Substitutions in a minibinder against a DUF3347 domain-containing protein from Robiginitalea

Target sequence: MKRNPFKRLEKTLMPLAVISLMLSCKGEKEANPSPETTGSGTAKTEVKETARIAFEEDATQQVFASYLKLKDALVAGNPDAAKAAAADMGRVPGFENEIVTAEIEAFLSADGIDGQRASFLKLNEKLEPILRDHISEGAVYKQFCPMAFNDEGGFWFSDKEEIRNPYFGDRMLKCGKVEDKLVAL

Starting binder: GLSPQAELAFQEVERLVQQLGPENSEQKRRARRAKTNLRPLLEERQRARERGEEPSEETQELIARARRIYKRRAKKHPSTKEINDILVALIDQ

Co-folded model of the target and the binder:
Amino acid sequence: MKRNPFKRLEKTLMPLAVISLMLSCKGEKEANPSPETTGSGTAKTEVKETARIAFEEDATQQVFASYLKLKDALVAGNPDAAKAAAADMGRVPGFENEIVTAEIEAFLSADGIDGQRASFLKLNEKLEPILRDHISEGAVYKQFCPMAFNDEGGFWFSDKEEIRNPYFGDRMLKCGKVEDKLVAL
Amino acid sequence: GLSPQAELAFQEVERLVQQLGPENSEQKRRARRAKTNLRPLLEERQRARERGEEPSEETQELIARARRIYKRRAKKHPSTKEINDILVALIDQ
Repeated sequence: MKRNPFKRLEKTLMPLAVISLMLSCKGEKEANPSPETTGSGTAKTEVKETARIAFEEDATQQVFASYLKLKDALVAGNPDAAKAAAADMGRVPGFENEIVTAEIEAFLSADGIDGQRASFLKLNEKLEPILRDHISEGAVYKQFCPMAFNDEGGFWFSDKEEIRNPYFGDRMLKCGKVEDKLVAL
Repeated sequence: GLSPQAELAFQEVERLVQQLGPENSEQKRRARRAKTNLRPLLEERQRARERGEEPSEETQELIARARRIYKRRAKKHPSTKEINDILVALIDQ
């Protein structure tokens, strides 16, 4: 009874659970401002090691990088930056997924920030299985706000545990929670 | 637990992983993780089969996802092709 098979997984491979616990332990580095402290202060080496996210293919890596810029533009309420990031996402060489590509095109055709945010949710739905199947190191946080879209809820992905809500931006920046982690198999 | 044949297959995977050199360190890490993560899923599946049942829906999904990932890796990465073929064969038992 003490040896649950899934407990053994916890013991042998702990990259993601350790990341979560490390965040609570590290004190400063500040809830560790991992990306913004790149190349800055003390102890940064440990932060870099625990925050690394990799995907099995370069195309997926580039798509996720542009996706994060898109998410951050929606957090900022900046429809021009969001459109530019989505355009970059759609231009990633070697990314071969018609369903995701169609959702990117739909995003590019959206009218204004509200249309972009609605399209973003649909993009997230199609992108999730790709991120989940291709992640090879680290964790992607699936985050969820129950109040988005008239209380129907909306999710998004982040490279950070911190909640910065792309559906509400500053109106409810911290609305959300980590609902799931996308981890390597 | 697992059948004697499955245990021998996991032993062969470990042997092959140990043979990977530093030029394949990323593929070695992925293969070791795959081995470690697959075993408890197949153990749950085996216990369920011994009861005449299916494993949990979560375990079924994880096994299906693992199968897709290992097949893709076998196709893309010659250095770990044999390892991933064995892991898929374990799933397909």

All structures and binding effects described here were computed, and none has been tested by experiment.

1. We began with glutamate in place of Arg47 and lysine in place of Arg65. Arg47, on the binder's second helix, had no steady contact; Arg65, on the third, lay against the target's Arg132 and Leu185 and formed a salt bridge with Asp133. Predicted binding was reduced, and the starting design remained the incumbent. No reliable complex emerged, so neither substitution could be singled out.

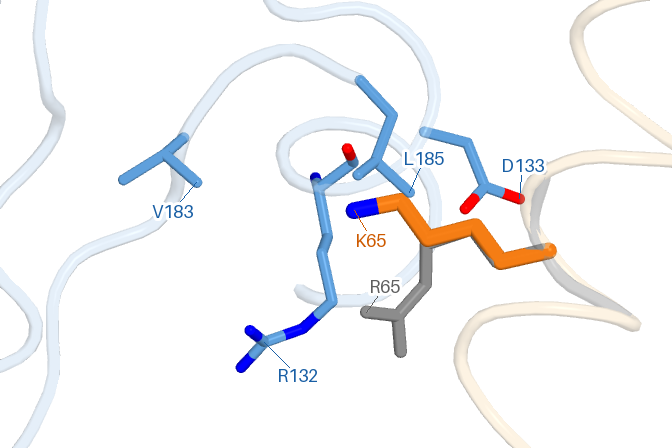
Lysine in place of Arg65, overlaid on the starting pose, with the old side chain gray, the new one orange and target residues Arg132, Asp133, Val183 and Leu185 blue. Each close-up shows one of several predicted models, with close polar atoms joined by dashes; the text goes by what most predictions agree on, which may be fewer bonds.

2. Next came methionine in place of Arg30, a second-helix residue that rested against the target's Glu56 and hydrogen-bonded to Ser136. Predicted binding improved, and this became the incumbent. Met30 had no steady partner, but the binder moved: its Arg33 gained contact with the target's Ser136 and Leu185 backbone, while its Arg72 left His134. The benefit may have come from this reseating.

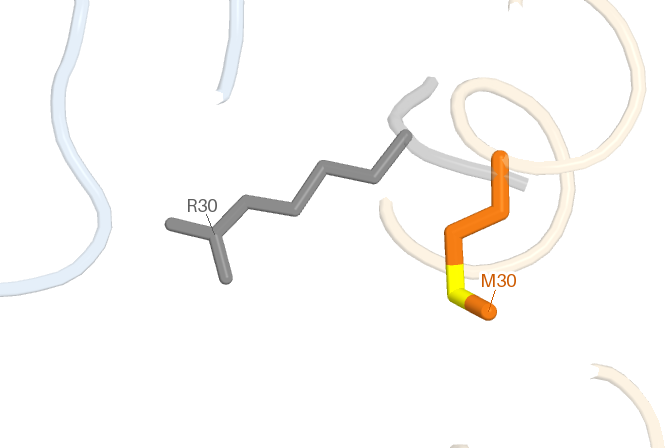
Methionine in place of Arg30, with no target residue near enough to draw.

3. This step tried lysine in place of Arg65 alone. The arginine now leaned on the target's Leu185 and similarly charged Arg132. The substitution was predicted to be harmful and was dropped. In a different pose, lysine stayed near Arg132 and reached the target's Asp180, Lys181 backbone and Val183. A salt bridge to Asp180 evidently was not enough, perhaps because contact with Leu185 was lost.

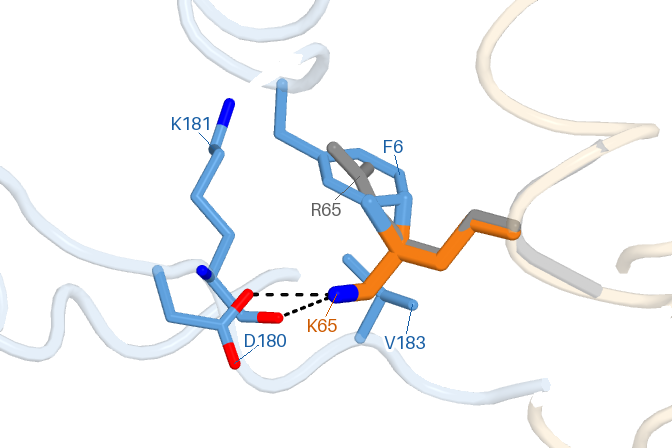
Lysine in place of Arg65, with target residues Asp180, Lys181 and Val183.

4. We then put methionine in place of both Arg33 and Ala66. Arg33, on the second helix, hydrogen-bonded to the target's backbone at Ser136 and Leu185 and touched Ala184; Ala66, on the third, sat against Leu185. The pair was expected to reduce affinity sharply and was discarded. The binder could not be placed reliably. Lost hydrogen bonds or crowding at position 66 could have been responsible.

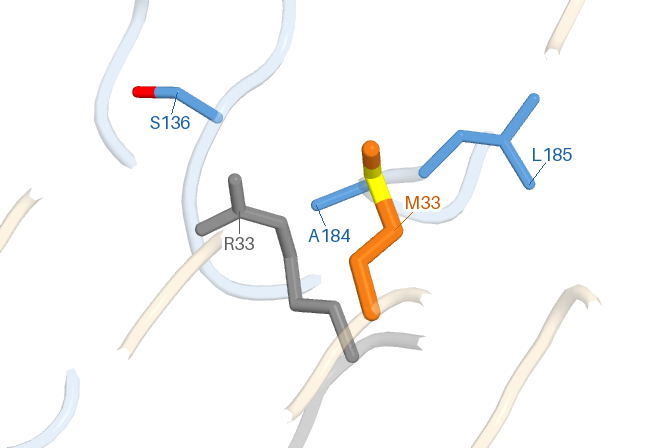
Methionine in place of Arg33, overlaid near the target's Ser136, Ala184 and Leu185.

5. Leucine in place of Arg33, with those same backbone bonds, accompanied phenylalanine in place of Tyr70, a third-helix residue lying against the target's Leu185. Predicted binding was greatly reduced, and the incumbent stayed. Both substitutions removed hydrogen-bonding groups, but without a dependable structure their effects could not be separated.

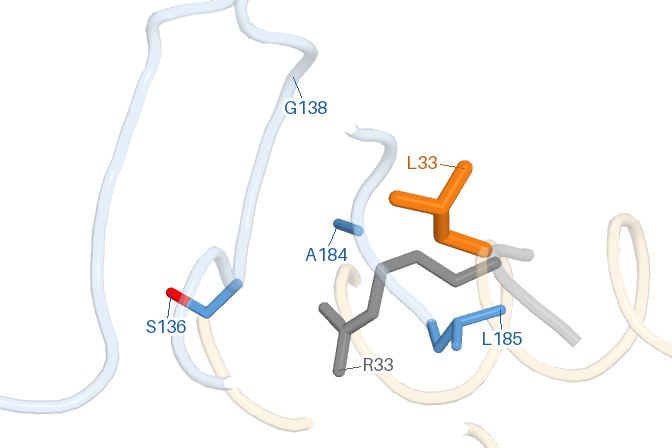
Leucine in place of Arg33, overlaid near the target's Ser136, Ala184 and Leu185.

6. Here we had tyrosine in place of Arg29 and lysine in place of Arg73. Arg29, on the second helix, grazed the target's Glu137; Arg73, on the third, formed a salt bridge with Glu56 and a hydrogen bond to the Leu185 backbone. The pair was predicted to be very harmful and was rejected. No clear binding mode emerged. Lysine kept the charge but may have lacked arginine's ability to bridge both partners.

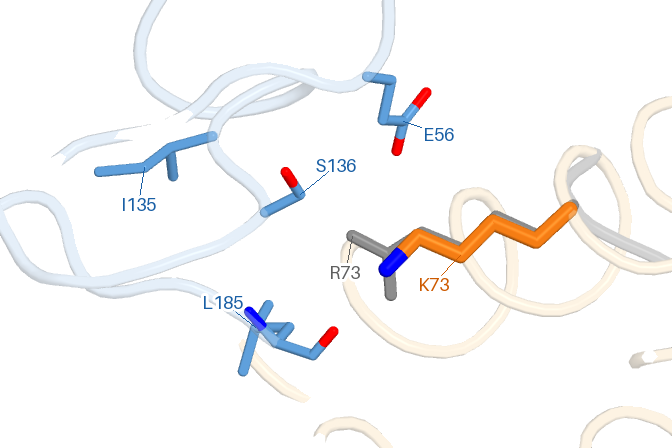
Lysine in place of Arg73, overlaid near the target's Glu56, Ser136 and Leu185.

7. Aspartate in place of Asn37 came with histidine in place of Arg73. Asn37, on the second helix, hydrogen-bonded to the target's Ala184 backbone, while Arg73 linked Glu56 and Leu185. Expected affinity fell steeply, so neither was kept. The model gave no trustworthy complex. Aspartate cannot normally donate a hydrogen bond, and histidine is short and mostly neutral, so either might have broken a link.

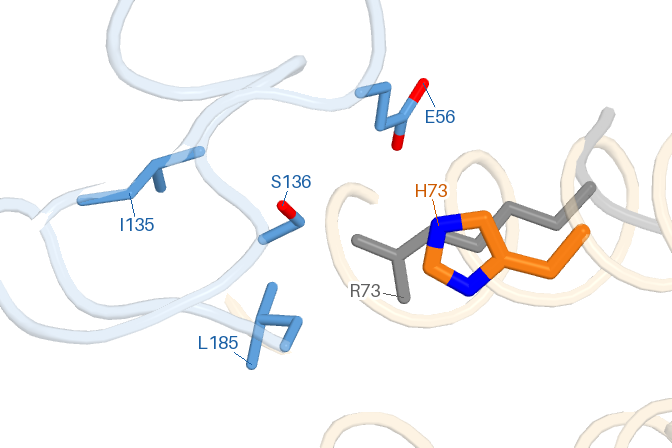
Histidine in place of Arg73, overlaid near the target's Glu56, Ser136 and Leu185.

8. On the third helix, we tried methionine in place of Ile69, which nestled against the target's Asp133 and Leu185, and glutamate in place of Arg73, the partner of Glu56. Predicted binding was much reduced, leaving the incumbent in place. Placement was again uncertain. An acid facing Glu56 would plausibly repel it, though Met69 may also have contributed.

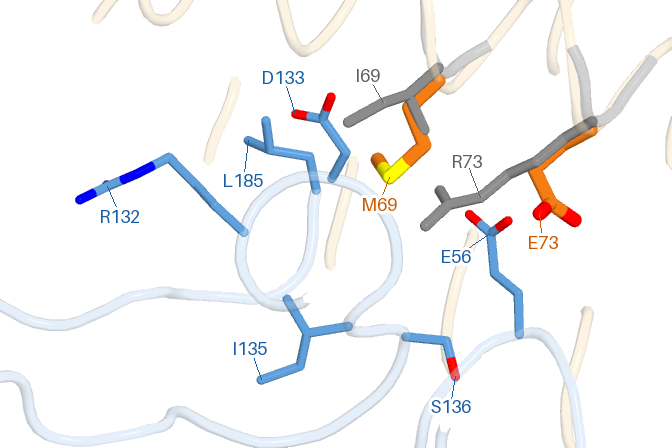
Methionine in place of Ile69 and glutamate in place of Arg73, overlaid near the target's Glu56, Asp133 and Leu185.

9. The next step put glutamate in place of Arg65 and arginine in place of Tyr70. Both old residues touched the target's Leu185, and Arg65 also met Arg132. This was predicted to be very harmful and was set aside. There was no credible complex to inspect, though both substitutions could have disturbed the packing around Leu185.

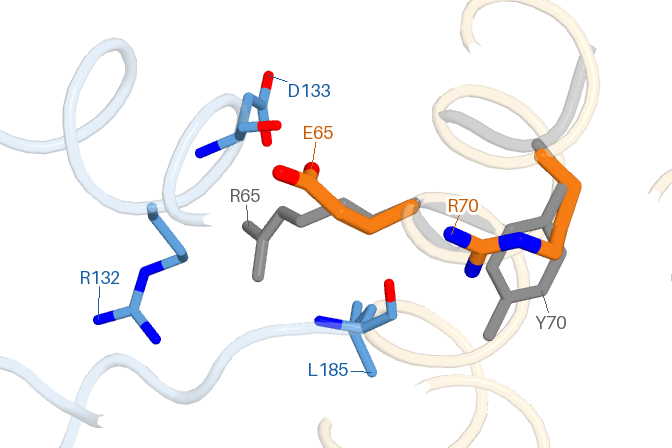
Glutamate in place of Arg65 and arginine in place of Tyr70, overlaid near the target's Arg132, Asp133 and Leu185.

10. We tried glutamine in place of Arg65, beside the target's Arg132 and Leu185, with threonine in place of Lys76, which formed a salt bridge from the third helix to the target's Glu57. Predicted binding was essentially unchanged, and the incumbent stood. In a different pose, Gln65 hydrogen-bonded to Arg132 and the Lys181 backbone while retaining Leu185; Thr76 had no steady contact. Relief of charge repulsion may have offset the lost salt bridge.

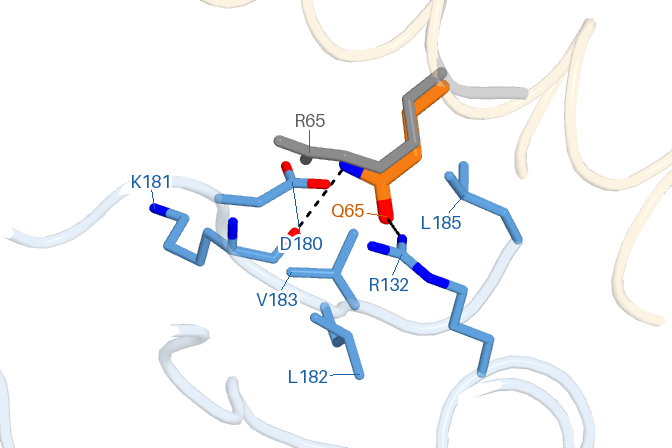
Glutamine in place of Arg65, with target residues Arg132, Lys181 and Leu185.

11. Glutamine in place of Arg15, on the first helix, was paired with lysine in place of Glu58, on the third. Neither old residue touched the target steadily. The pair was expected to enhance affinity, and both were carried forward. Gln15 brushed the target's Thr12, and Lys58 formed a salt bridge with Asp180 despite nearby Arg132. As the binder shifted, its Met30 met Ser136 and its Arg33 traded earlier contacts for Glu137. The bridge to Asp180 was a plausible, though unisolated, cause.

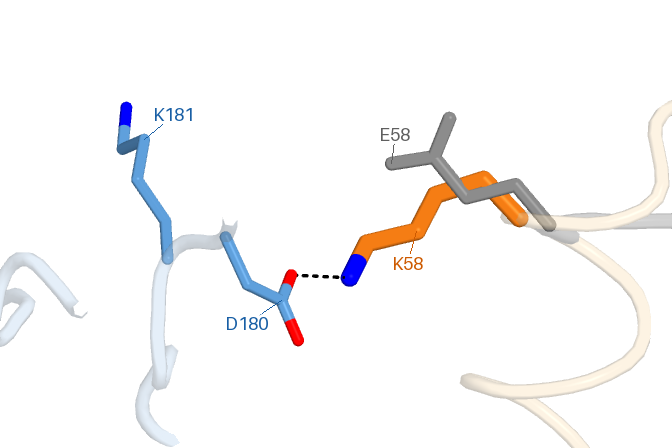
Lysine in place of Glu58, with target residues Asp180 and Lys181.

12. Then came asparagine in place of Leu62, a third-helix residue in faint contact with the target's Val183 and Leu185. It was predicted to be harmless but offered no gain and was not adopted. The binder sat differently, with Asn62 just reaching Leu185, suggesting that this peripheral position needed no hydrophobic side chain.

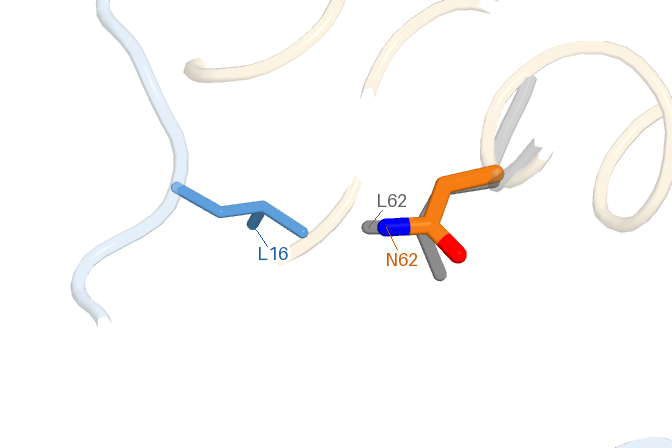
Asparagine in place of Leu62, with the target's Leu16.

13. We put proline in place of Asn37, which bonded to the target's Ala184 backbone, and tryptophan in place of Arg72, which reached from the third helix to Glu56 and the Asp133 backbone. Predicted binding was reduced, and we kept the incumbent. In a new arrangement, Pro37 lay against the target's Leu185 and Trp72 against Glu57 and His134. This packing probably could not repay the lost polar bonds, and proline may have strained its helix.

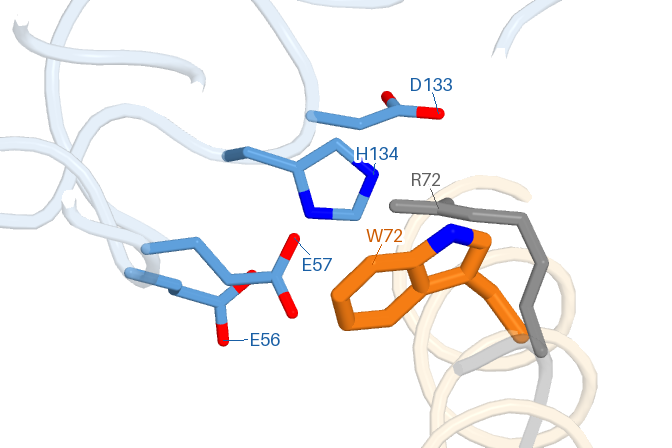
Tryptophan in place of Arg72, with target residues Glu56, Glu57, Asp133 and His134.

14. On the second helix, we tried lysine in place of Glu26 and methionine in place of Arg33. Glu26 sat near the target's similarly charged Asp58, and Arg33 formed a salt bridge with Glu137. Predicted binding improved greatly, giving a new incumbent. With a shift in position, Lys26 formed a salt bridge with Asp58, lay along Glu56 and hydrogen-bonded to its backbone; Met33 still touched Glu137. Turning repulsion into attraction was the likeliest explanation, although the substitutions were not separated.

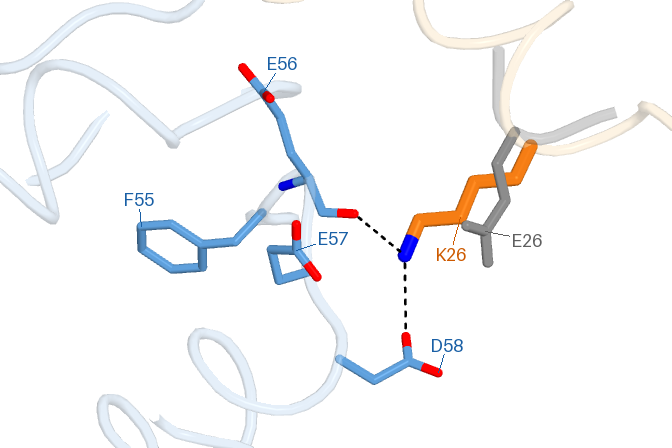
Lysine in place of Glu26, with target residues Phe55, Glu56, Glu57 and Asp58.

15. Arginine in place of Met33, against the target's Glu137, came with valine in place of neighboring Ala34, which skimmed Leu185. This was expected to reduce affinity severely and was rejected. The binder shifted, Arg33 regained its salt bridge, Val34 still skimmed Leu185, and Asn37 gained contact with that leucine. These contacts did not explain the loss, though valine generally suits helices less well than alanine.

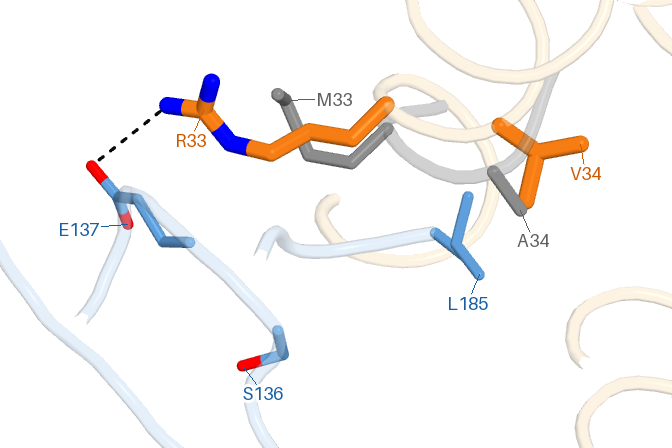
Arginine in place of Met33 and valine in place of Ala34, with target residues Ser136, Glu137 and Leu185.

16. We next put asparagine in place of Lys26, which held the target's Glu56 and Asp58, and leucine in place of Ala34, at the edge of Leu185. Predicted binding dropped sharply, and neither was retained. Both new residues lacked steady contacts. The binder moved, its Met30 leaving Glu56 and Ser136 while its Arg32 reached Glu137 and its Met33 met Leu185. Losing the lysine's anchor probably mattered, though leucine's bulk might have too.

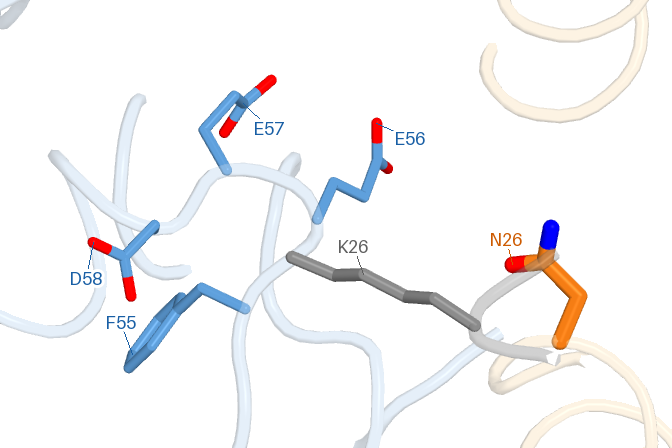
Asparagine in place of Lys26, with target residues Glu56, Glu57 and Asp58.

17. Glutamine in place of Glu14, a first-helix residue without steady contacts, accompanied valine in place of Ala34, lightly touching the target's Leu185. The pair was predicted to be very harmful, so the incumbent remained. Gln14 found no partner and Val34 stayed marginal, while a shift brought the binder's Asn37 against the target's Ala184. The contacts gave no explanation, but valine, shared with step 15, was the stronger suspect.

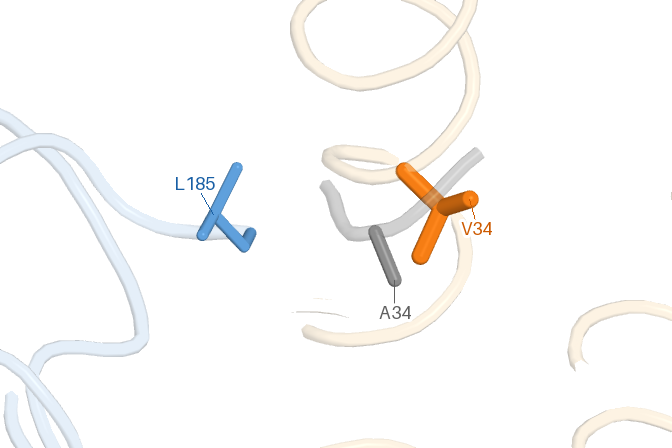
Valine in place of Ala34, with the target's Leu185.

18. We tried alanine in place of Leu41, which grazed the target's Leu185 from the second helix, and aspartate in place of Arg65, which touched Arg132 and Leu185 and hydrogen-bonded to the Val183 backbone. Expected affinity was greatly reduced, and the pair was discarded. In an altered pose, Ala41 had no steady contact and Asp65 scarcely reached Arg132 or Leu185. Shortening both side chains may have cost more than an opposite charge could supply.

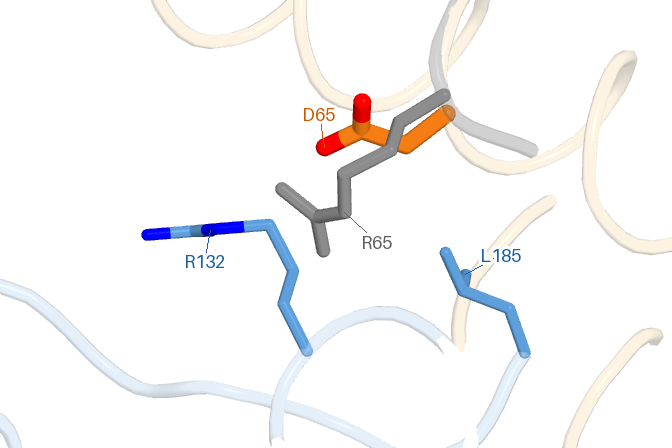
Aspartate in place of Arg65, with target residues Arg132 and Leu185.

The best design came from step 14 and carried Gln15, Lys26, Met30, Met33 and Lys58. Its interface was modeled with confidence, and its predicted binding was far better than the starting design's.

Final binder: GLSPQAELAFQEVEQLVQQLGPENSKQKRMARMAKTNLRPLLEERQRARERGEEPSEKTQELIARARRIYKRRAKKHPSTKEINDILVALIDQ

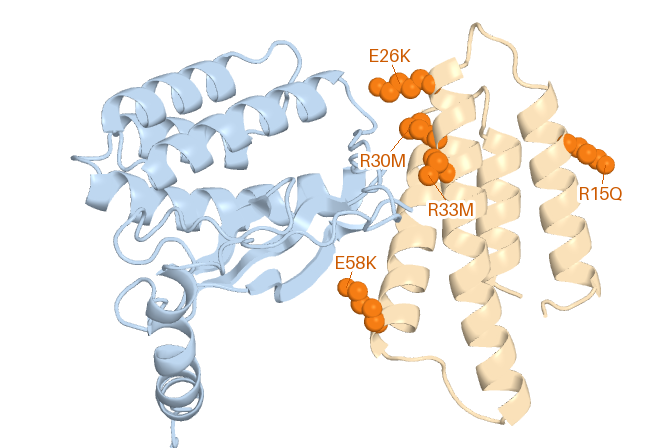
The final complex, with the target pale blue, the binder pale orange and the substituted side chains as orange spheres.

Overall, the predictions favored long, positive side chains facing the target's acids: binder Lys26 at Asp58, Arg72 and Arg73 at Glu56, Lys58 at Asp180 and Arg29 at Glu137. Lys76, at Glu57, appeared more negotiable. Around the target's terminal Leu185, they favored keeping the packing of binder Ala66, Ile69 and Tyr70, with Asn37 and Arg65 bonding to nearby backbone; neutral glutamine at 65 was tolerated in one pairing. Methionines at binder positions 30 and 33 suited the surface by the target's Ser136 and Glu137.

The predictions argued against acids at binder positions 26, 65 and 73, lysine at 65, any tested replacement of Arg73, and enlarging Ala34. Most of that evidence came from paired substitutions, so it remained tentative, and an added salt bridge alone never guaranteed better predicted binding.